The target is uL29, an archaeal protein of the large ribosomal subunit. Its site is helical and mixes nonpolar side chains with polar and charged ones. The binder is a nanobody, numbered sequentially along its chain. All structures and outcomes described here are computed predictions, and none comes from an experiment.

Target sequence: MAILRNKEIRSMNKDQLITKMADLNRELIKYRSQIAMGTLPENPGRIKLIKKTIAKIKTSMNNQQEEVKKSNA

Starting nanobody: QVQLQESGGGLVQPGGSLRLSCAASGDVSSILVMGWYRQSPGKQRELVATIDNDGFRYHVYSVKGRFTISRENAKNAWYLQMNSLKPEDTGVYYCHAILLNSSRSWGQGTQVTVSS

In silico complex, binder last:
């Protein structure tokens, strides 16, 4: 199950994307701390999904098409 | 808690350059994202640029190619290099941090004025 769909990412402004990315990184830091202490993460599939979602957000933010997309209604 | 202090603002002619600095103190290890915002008179505070702990940088379209955010880890300092300044870049520039506990910290701001 995707954390964010591509459609949702495209509809978010840059402040929302930065904030969401920070929230996802905070969750990822929690999982990394659990692994470092030798504890198995409660949901290892979610770690992969978080990393994938962060990558999607970064790709969207690097895309200079944002000024073109703001003309879509 | 994190305290942020900006410096480097001033008056510059169109086409000129300035370098803003942001010094962080307190629980600096709690910073997830650093950024610069600006506020022109009569307008809302707007995002200019961000850098995260992985070194991913984002610059808004209006400043891309002219402004560069960077980090100096040894000094707990962040910078905004502003080149090819325009009158529309005039405003108060704020350093901003998003922290691990989801709170946000702001500096007091530094004035940048681009005028003949």
């Amino acid at each position: 199950m995707a954390i964010l769909r591509n459609k949702e990412i495209r509809s978010m402004n840059k402040d929302q994307l930065i904030t969401k990315m920070a929230d996802l990184n905070r969750e990822l830091i929690k999982y990394r701390s659990q692994i470092a202490m030798g504890t198995l993460p409660e949901n290892p599939g979610r770690i992969k999904l978080i990393k994938k979602t962060i990558a999607k957000i970064k790709t969207s933010m690097n895309n200079q098409q944002e000024e073109v997309k703001k003309s879509n209604a | 808690q994190v305290q942020l202090q900006e410096s480097g603002g001033g008056l510059v002619q169109p086409g000129g350059s300035l370098r803003l600095s942001c010094a962080a103190s307190g629980d600096v290890s709690s910073i997830l994202v650093m950024g610069w915002y600006r506020q022109s008179p009569g307008k809302q505070r707007e995002l200019v640029a961000t850098i995260d702990n992985d070194g991913f940088r984002y610059h808004v379209y209006s400043v891309k190619g002219r402004f560069t955010i960077s980090r100096e880890n040894a000094k707990n300092a962040w910078y905004l290099q502003m080149n090819s300044l325009k009158p529309e870049d005039t405003g108060v520039y704020y350093c901003h941090a998003i922290l691990l506990n989801s709170s946000r910290s702001w500096g007091q701001g530094t004035q940048v004025t681009v005028s003949s």

At the start, the nanobody's CDR2 loop lies against target Lys14, Ile18, Met21, Lys58 and Met61, while CDR3 reaches target Thr19, Ala22 and Arg26. CDR1 and the framework add further contacts. Each variant is made from, and compared with, the best design so far, called the parent.

## Variant 1: position 101

Aspartate in place of Asn101, in CDR3, brings essentially no change in predicted affinity. The asparagine has no stable partner, and the aspartate only grazes target Arg26. Although the charges are complementary, no salt bridge forms, and the starting design remains the parent.

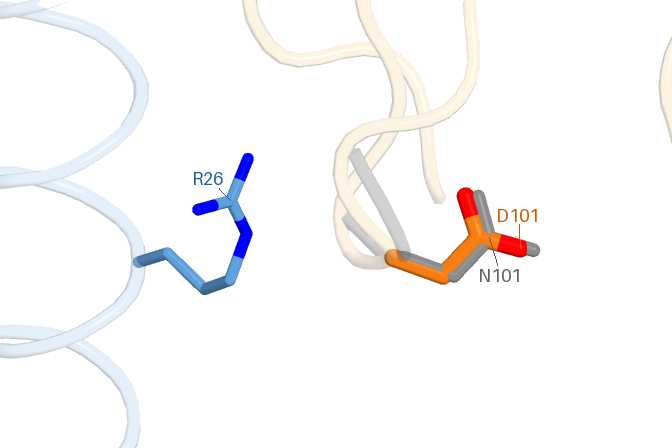
Aspartate in place of Asn101 near target Arg26, with the old side chain in gray, the new one in orange and the target in blue. Here and below, any dashes link polar atoms that lie close in one sampled model; the text follows the consensus of the predictions, so the two can differ.

## Variant 2: positions 56 and 98

With methionine in place of Phe56 in CDR2 and leucine in place of Ile98 in CDR3, predicted binding suffers greatly. In the parent, Phe56 rests on target Met21, Lys58 and Met61, and Ile98 on target Ala22. The variant cannot be placed reliably on the target, and this comparison cannot divide the loss between the substitutions. Neither is kept.

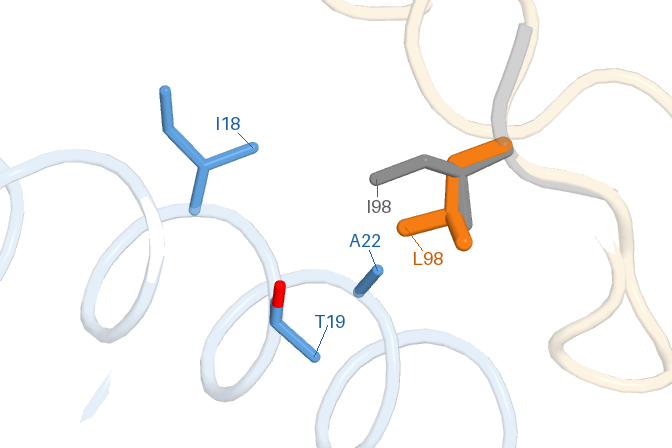
Leucine in place of Ile98 beside target Ile18, Thr19 and Ala22, with the variant overlaid on the parent's pose.

## Variant 3: position 56

Given tryptophan in place of Phe56, the nanobody ends up binding better in the prediction. Both rings contact target Met21, Lys58 and Met61. The larger indole probably covers more of the patch formed by the two methionines and the hydrocarbon part of the lysine. This variant becomes the parent.

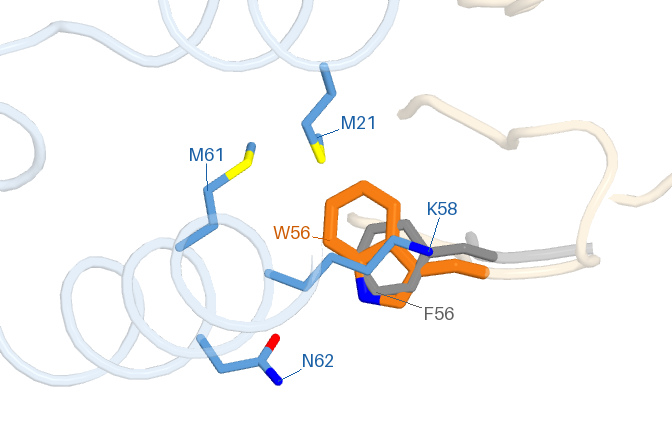
Tryptophan in place of Phe56, with target Met21, Lys58, Met61 and Asn62.

## Variant 4: position 58

One would expect the variant with proline in place of Tyr58, in CDR2, to bind far more weakly than the parent. The tyrosine lies against target Lys14, Met61 and Gln65, whereas the variant has no dependable binding pose. Proline removes the aromatic ring and may also distort the backbone, so Tyr58 stays.

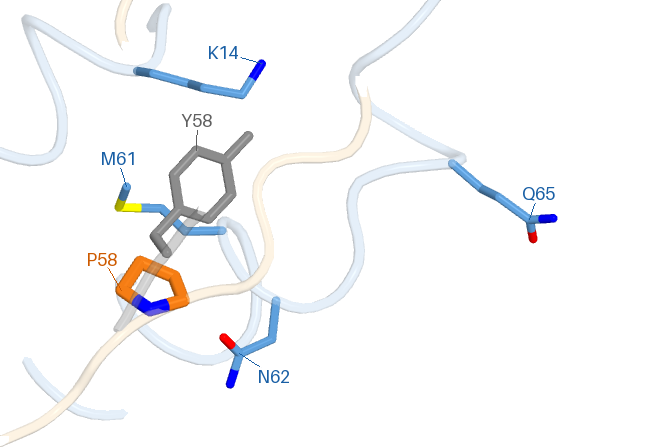
Proline in place of Tyr58, with target Lys14, Met61, Asn62 and Gln65.

## Variant 5: positions 100 and 104

The form with glutamate in place of Leu100 and glutamine in place of Arg104, both in CDR3, is predicted to grip the target less tightly. Glu100 still meets target Ile29, but brings a charge to a nonpolar contact, while Gln104 lacks the arginine's hydrogen bond to target Thr19. Either could be costly. Gains elsewhere, including a salt bridge from binder Asp54 to target Lys58, do not compensate, and the pair is dropped.

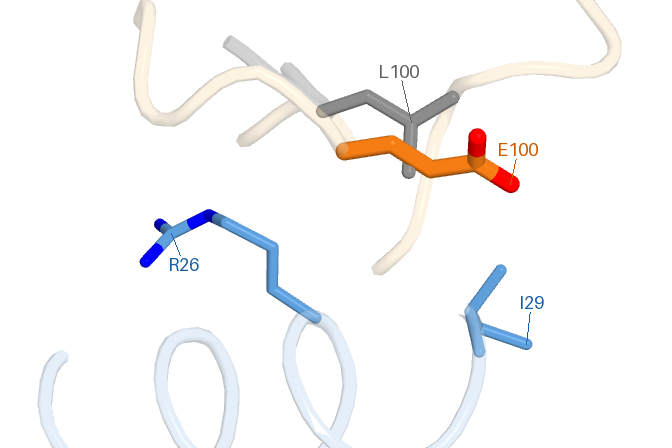
Glutamate in place of Leu100, with target Arg26 and Ile29.

## Variant 6: positions 58 and 99

Valine in place of both Tyr58 and CDR3 residue Leu99 gives a large loss in computed affinity. No convincing pose emerges, and the variant is discarded. Leu99 only brushes target Arg26, while Tyr58 spans target Lys14, Met61 and Gln65. The missing ring is the likelier cause, consistent with the proline result, though it is not isolated here.

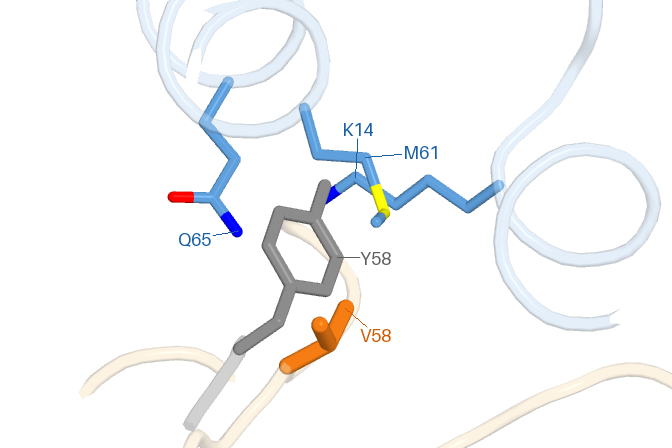
Valine in place of Tyr58, with target Lys14, Met61 and Gln65.

## Variant 7: position 101

With leucine in place of Asn101, modelled binding is largely unaffected. The leucine makes only marginal contact with target Arg26, where asparagine has no lasting contact. Elsewhere, binder Asp54 gains a salt bridge to target Lys58 and binder Ser102 loses its hydrogen bond to target Arg26. The parent stands.

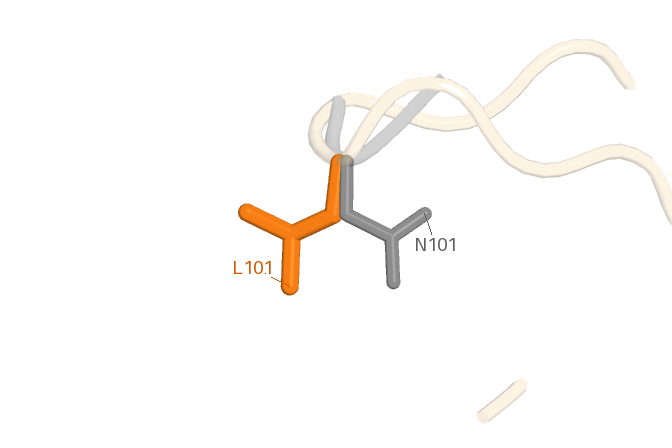
Leucine in place of Asn101, with no target residue near enough to draw.

## Variant 8: position 98

With methionine in place of Ile98, the nanobody is predicted to bind about as well as before. The longer, flexible side chain trades contact with target Ala22 for contact with target Ile18 and Thr19, and binder Ser102 loses its hydrogen bond to target Arg26. These changes appear to balance, and Ile98 is retained.

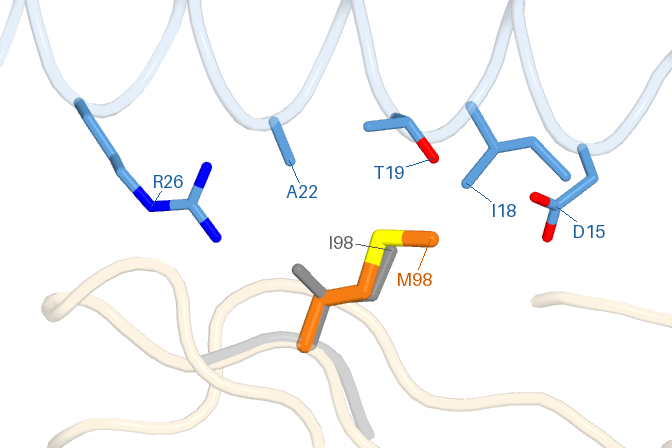
Methionine in place of Ile98, with target Asp15, Ile18, Thr19, Ala22 and Arg26.

## Variant 9: position 101

The variant with serine in place of Asn101 is expected to bind about as tightly as the parent, which is kept. Serine comes only just within reach of target Arg26. Acidic, nonpolar and small polar replacements all behave like asparagine, suggesting that this position lies outside the working interface.

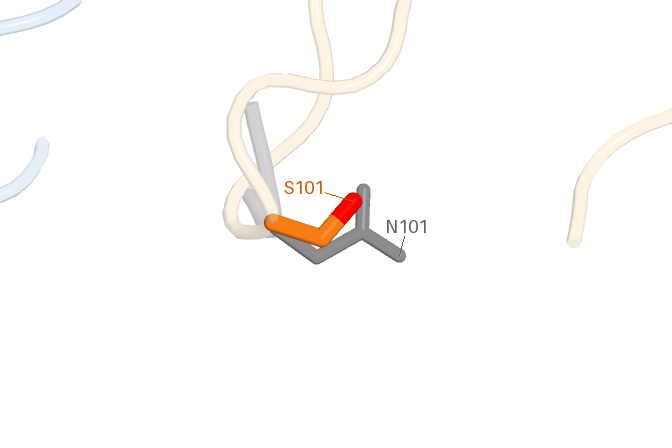
Serine in place of Asn101, with no target residue near enough to draw.

## Variant 10: position 98

The form carrying only leucine in place of Ile98 holds the target less tightly in the model and is not kept. Both isomers sit against target Ala22, so the contacts do not explain the loss, although their different branching may affect the fit. The result suggests that leucine also contributes to the decline in variant 2.

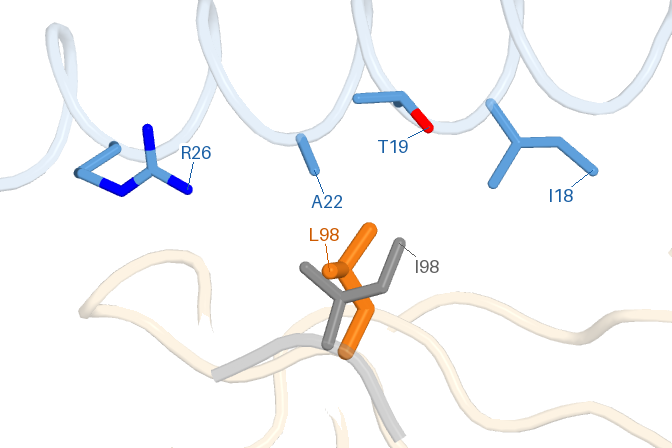
Leucine in place of Ile98, with target Ile18, Thr19, Ala22 and Arg26.

## Variant 11: position 104

Glutamine in place of Arg104, on its own, leaves computed affinity about the same and is not adopted. The hydrogen bond to target Thr19 disappears with no replacement, so it seems dispensable. This points to Glu100, with its charge against target Ile29, as the probable source of the loss in variant 5.

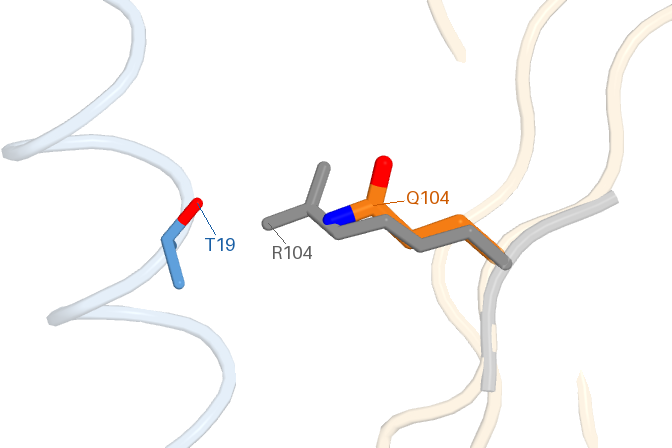
Glutamine in place of Arg104, with target Thr19.

## Variant 12: position 56

With isoleucine in place of Trp56, predicted binding deteriorates sharply. The tryptophan covers target Met21, Lys58 and Met61, while the variant yields no reliable pose. Nonpolar character alone appears insufficient, and the patch probably needs a broad, flat ring. Trp56 stays.

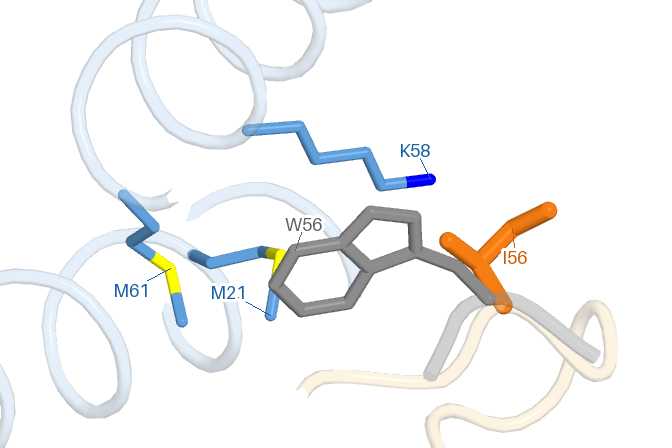
Isoleucine in place of Trp56, with target Met21, Lys58 and Met61.

## Variant 13: position 54

Given glutamate in place of Asp54, in CDR2, the nanobody's expected binding is much as before. The aspartate is only loosely in touch with target Lys58 in this parent, and the longer glutamate forms a salt bridge with target Arg32. Such a pair may gain little over interacting with water, and the parent is unchanged.

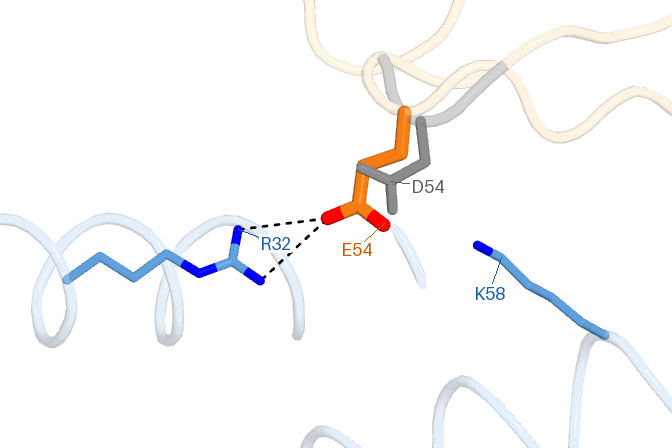
Glutamate in place of Asp54, with target Arg32 and Lys58.

## Variant 14: position 98

One would expect the variant with glutamine in place of Ile98 to bind more tightly than the parent. Contact with target Ala22 gives way to packing and a hydrogen bond with target Thr19, whose hydroxyl suits an amide. Elsewhere, binder Val33 meets target Ile18, Asp54 pairs with target Lys58 and Trp56 hydrogen-bonds to target Asn62, while binder Leu32 leaves target Ala22. The gain may therefore reflect a wider resettling of the interface. This variant becomes the parent.

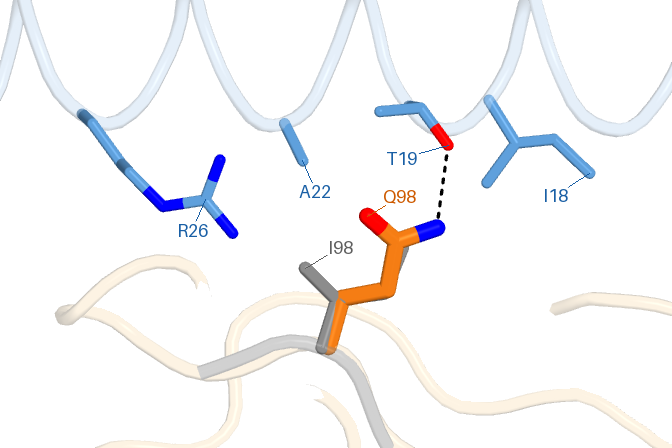
Glutamine in place of Ile98, with target Ile18, Thr19, Ala22 and Arg26.

## Variant 15: positions 52 and 99

The form with isoleucine in place of Asp52 in CDR2 and phenylalanine in place of Leu99 has a tighter predicted grip. Position 52 exchanges a salt bridge with target Lys58 for nonpolar contact with target Met21, and position 99 keeps its backbone hydrogen bond to target Arg26. Binder Asn53 gains a hydrogen bond to target Asn25, and binder Tyr58 and His59 engage target Gln65. Binder Trp56 and Tyr61 lose contacts with target Asn62 and Glu66, respectively.

Fuller coverage of target Met21 is a plausible explanation, but neither substitution is tested alone. Both are carried forward in the new parent.

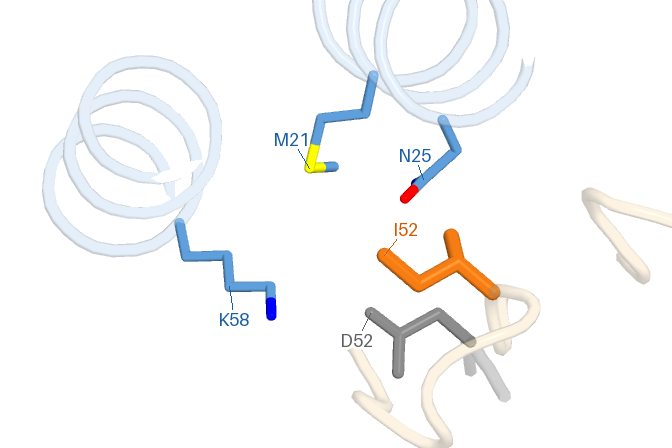
Isoleucine in place of Asp52, with target Met21, Asn25 and Lys58.

## Variant 16: position 102

Glutamine in place of Ser102, in CDR3, produces no appreciable change in modelled affinity. Serine hydrogen-bonds to target Arg26, whereas glutamine lies against it. The two interactions seem interchangeable here, and Ser102 remains.

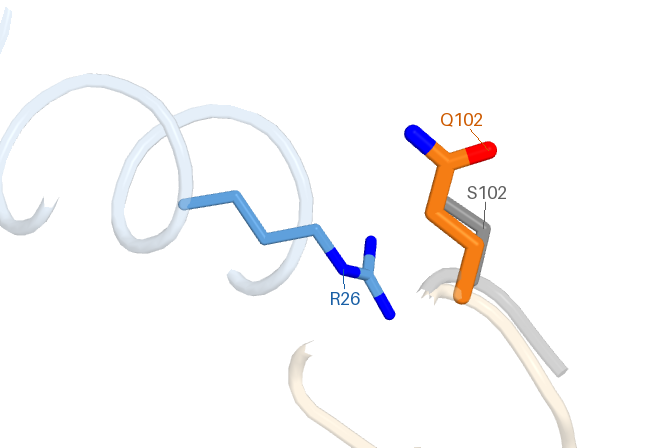
Glutamine in place of Ser102, with target Arg26.

## Variant 17: position 98

With isoleucine back in place of Gln98, predicted binding is about the same. The hydrogen bond to target Thr19 is lost and contact with target Ala22 returns. Glutamine's earlier advantage thus seems to depend on its surroundings, which now include binder Ile52 and Phe99. The parent keeps Gln98.

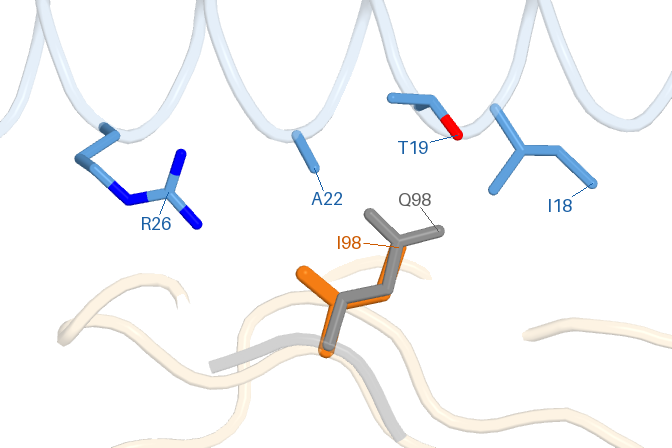
Isoleucine in place of Gln98, with target Ile18, Thr19, Ala22 and Arg26.

## Variant 18: position 56

With phenylalanine back in place of Trp56, the nanobody ends up binding worse in the prediction. The smaller ring still touches target Met21, Lys58 and Met61, but binder Leu47 and Val60 lose target Lys14, and binder Tyr58 loses target Gln65. Tryptophan may therefore help seat the neighboring residues as well as cover its own patch, and it is retained.

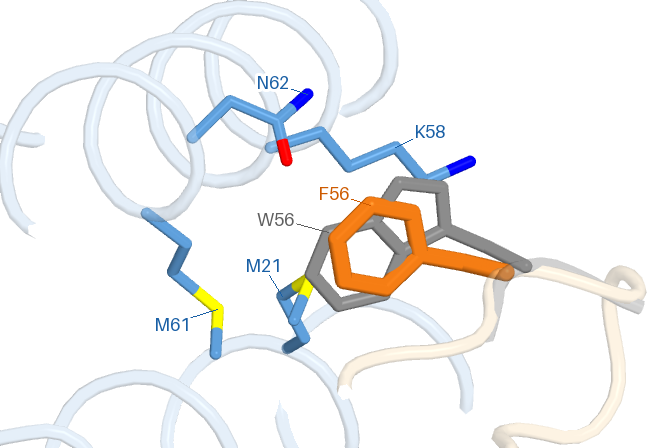
Phenylalanine in place of Trp56, with target Met21, Lys58, Met61 and Asn62.

## The final design and the target's preferences

The best design overall is variant 15, which differs from the start by Ile52, Trp56, Gln98 and Phe99. It is predicted to bind far better than the starting nanobody, with moderate confidence in the modelled interface.

Final nanobody: QVQLQESGGGLVQPGGSLRLSCAASGDVSSILVMGWYRQSPGKQRELVATIINDGWRYHVYSVKGRFTISRENAKNAWYLQMNSLKPEDTGVYYCHAQFLNSSRSWGQGTQVTVSS

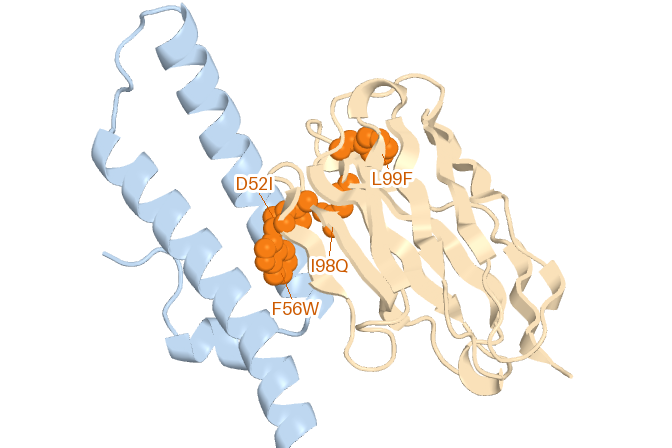
The final complex, with the target in pale blue, the nanobody in pale orange and the side chains that differ from the start as orange spheres.

The predictions favor an interface built on two aromatic residues in CDR2. Binder position 56 prefers a large ring over target Met21, Lys58 and Met61, with tryptophan ahead of phenylalanine in both backgrounds tested. Tyrosine at position 58 extends that coverage to target Lys14 and Gln65. Nonpolar isoleucine at 52, against target Met21, is favored together with phenylalanine at 99, though their separate contributions are unknown.

In CDR3, the predictions support leucine at 100 against target Ile29, and glutamine at 98 facing target Thr19, although isoleucine does as well there in the final background. Positions 54, 101, 102 and 104 tolerate the substitutions tried, and gaining or losing a single polar contact among them has little computed effect. The choices to avoid are non-aromatic residues at 56 or 58, leucine at 98 and, probably, a negative charge at 100.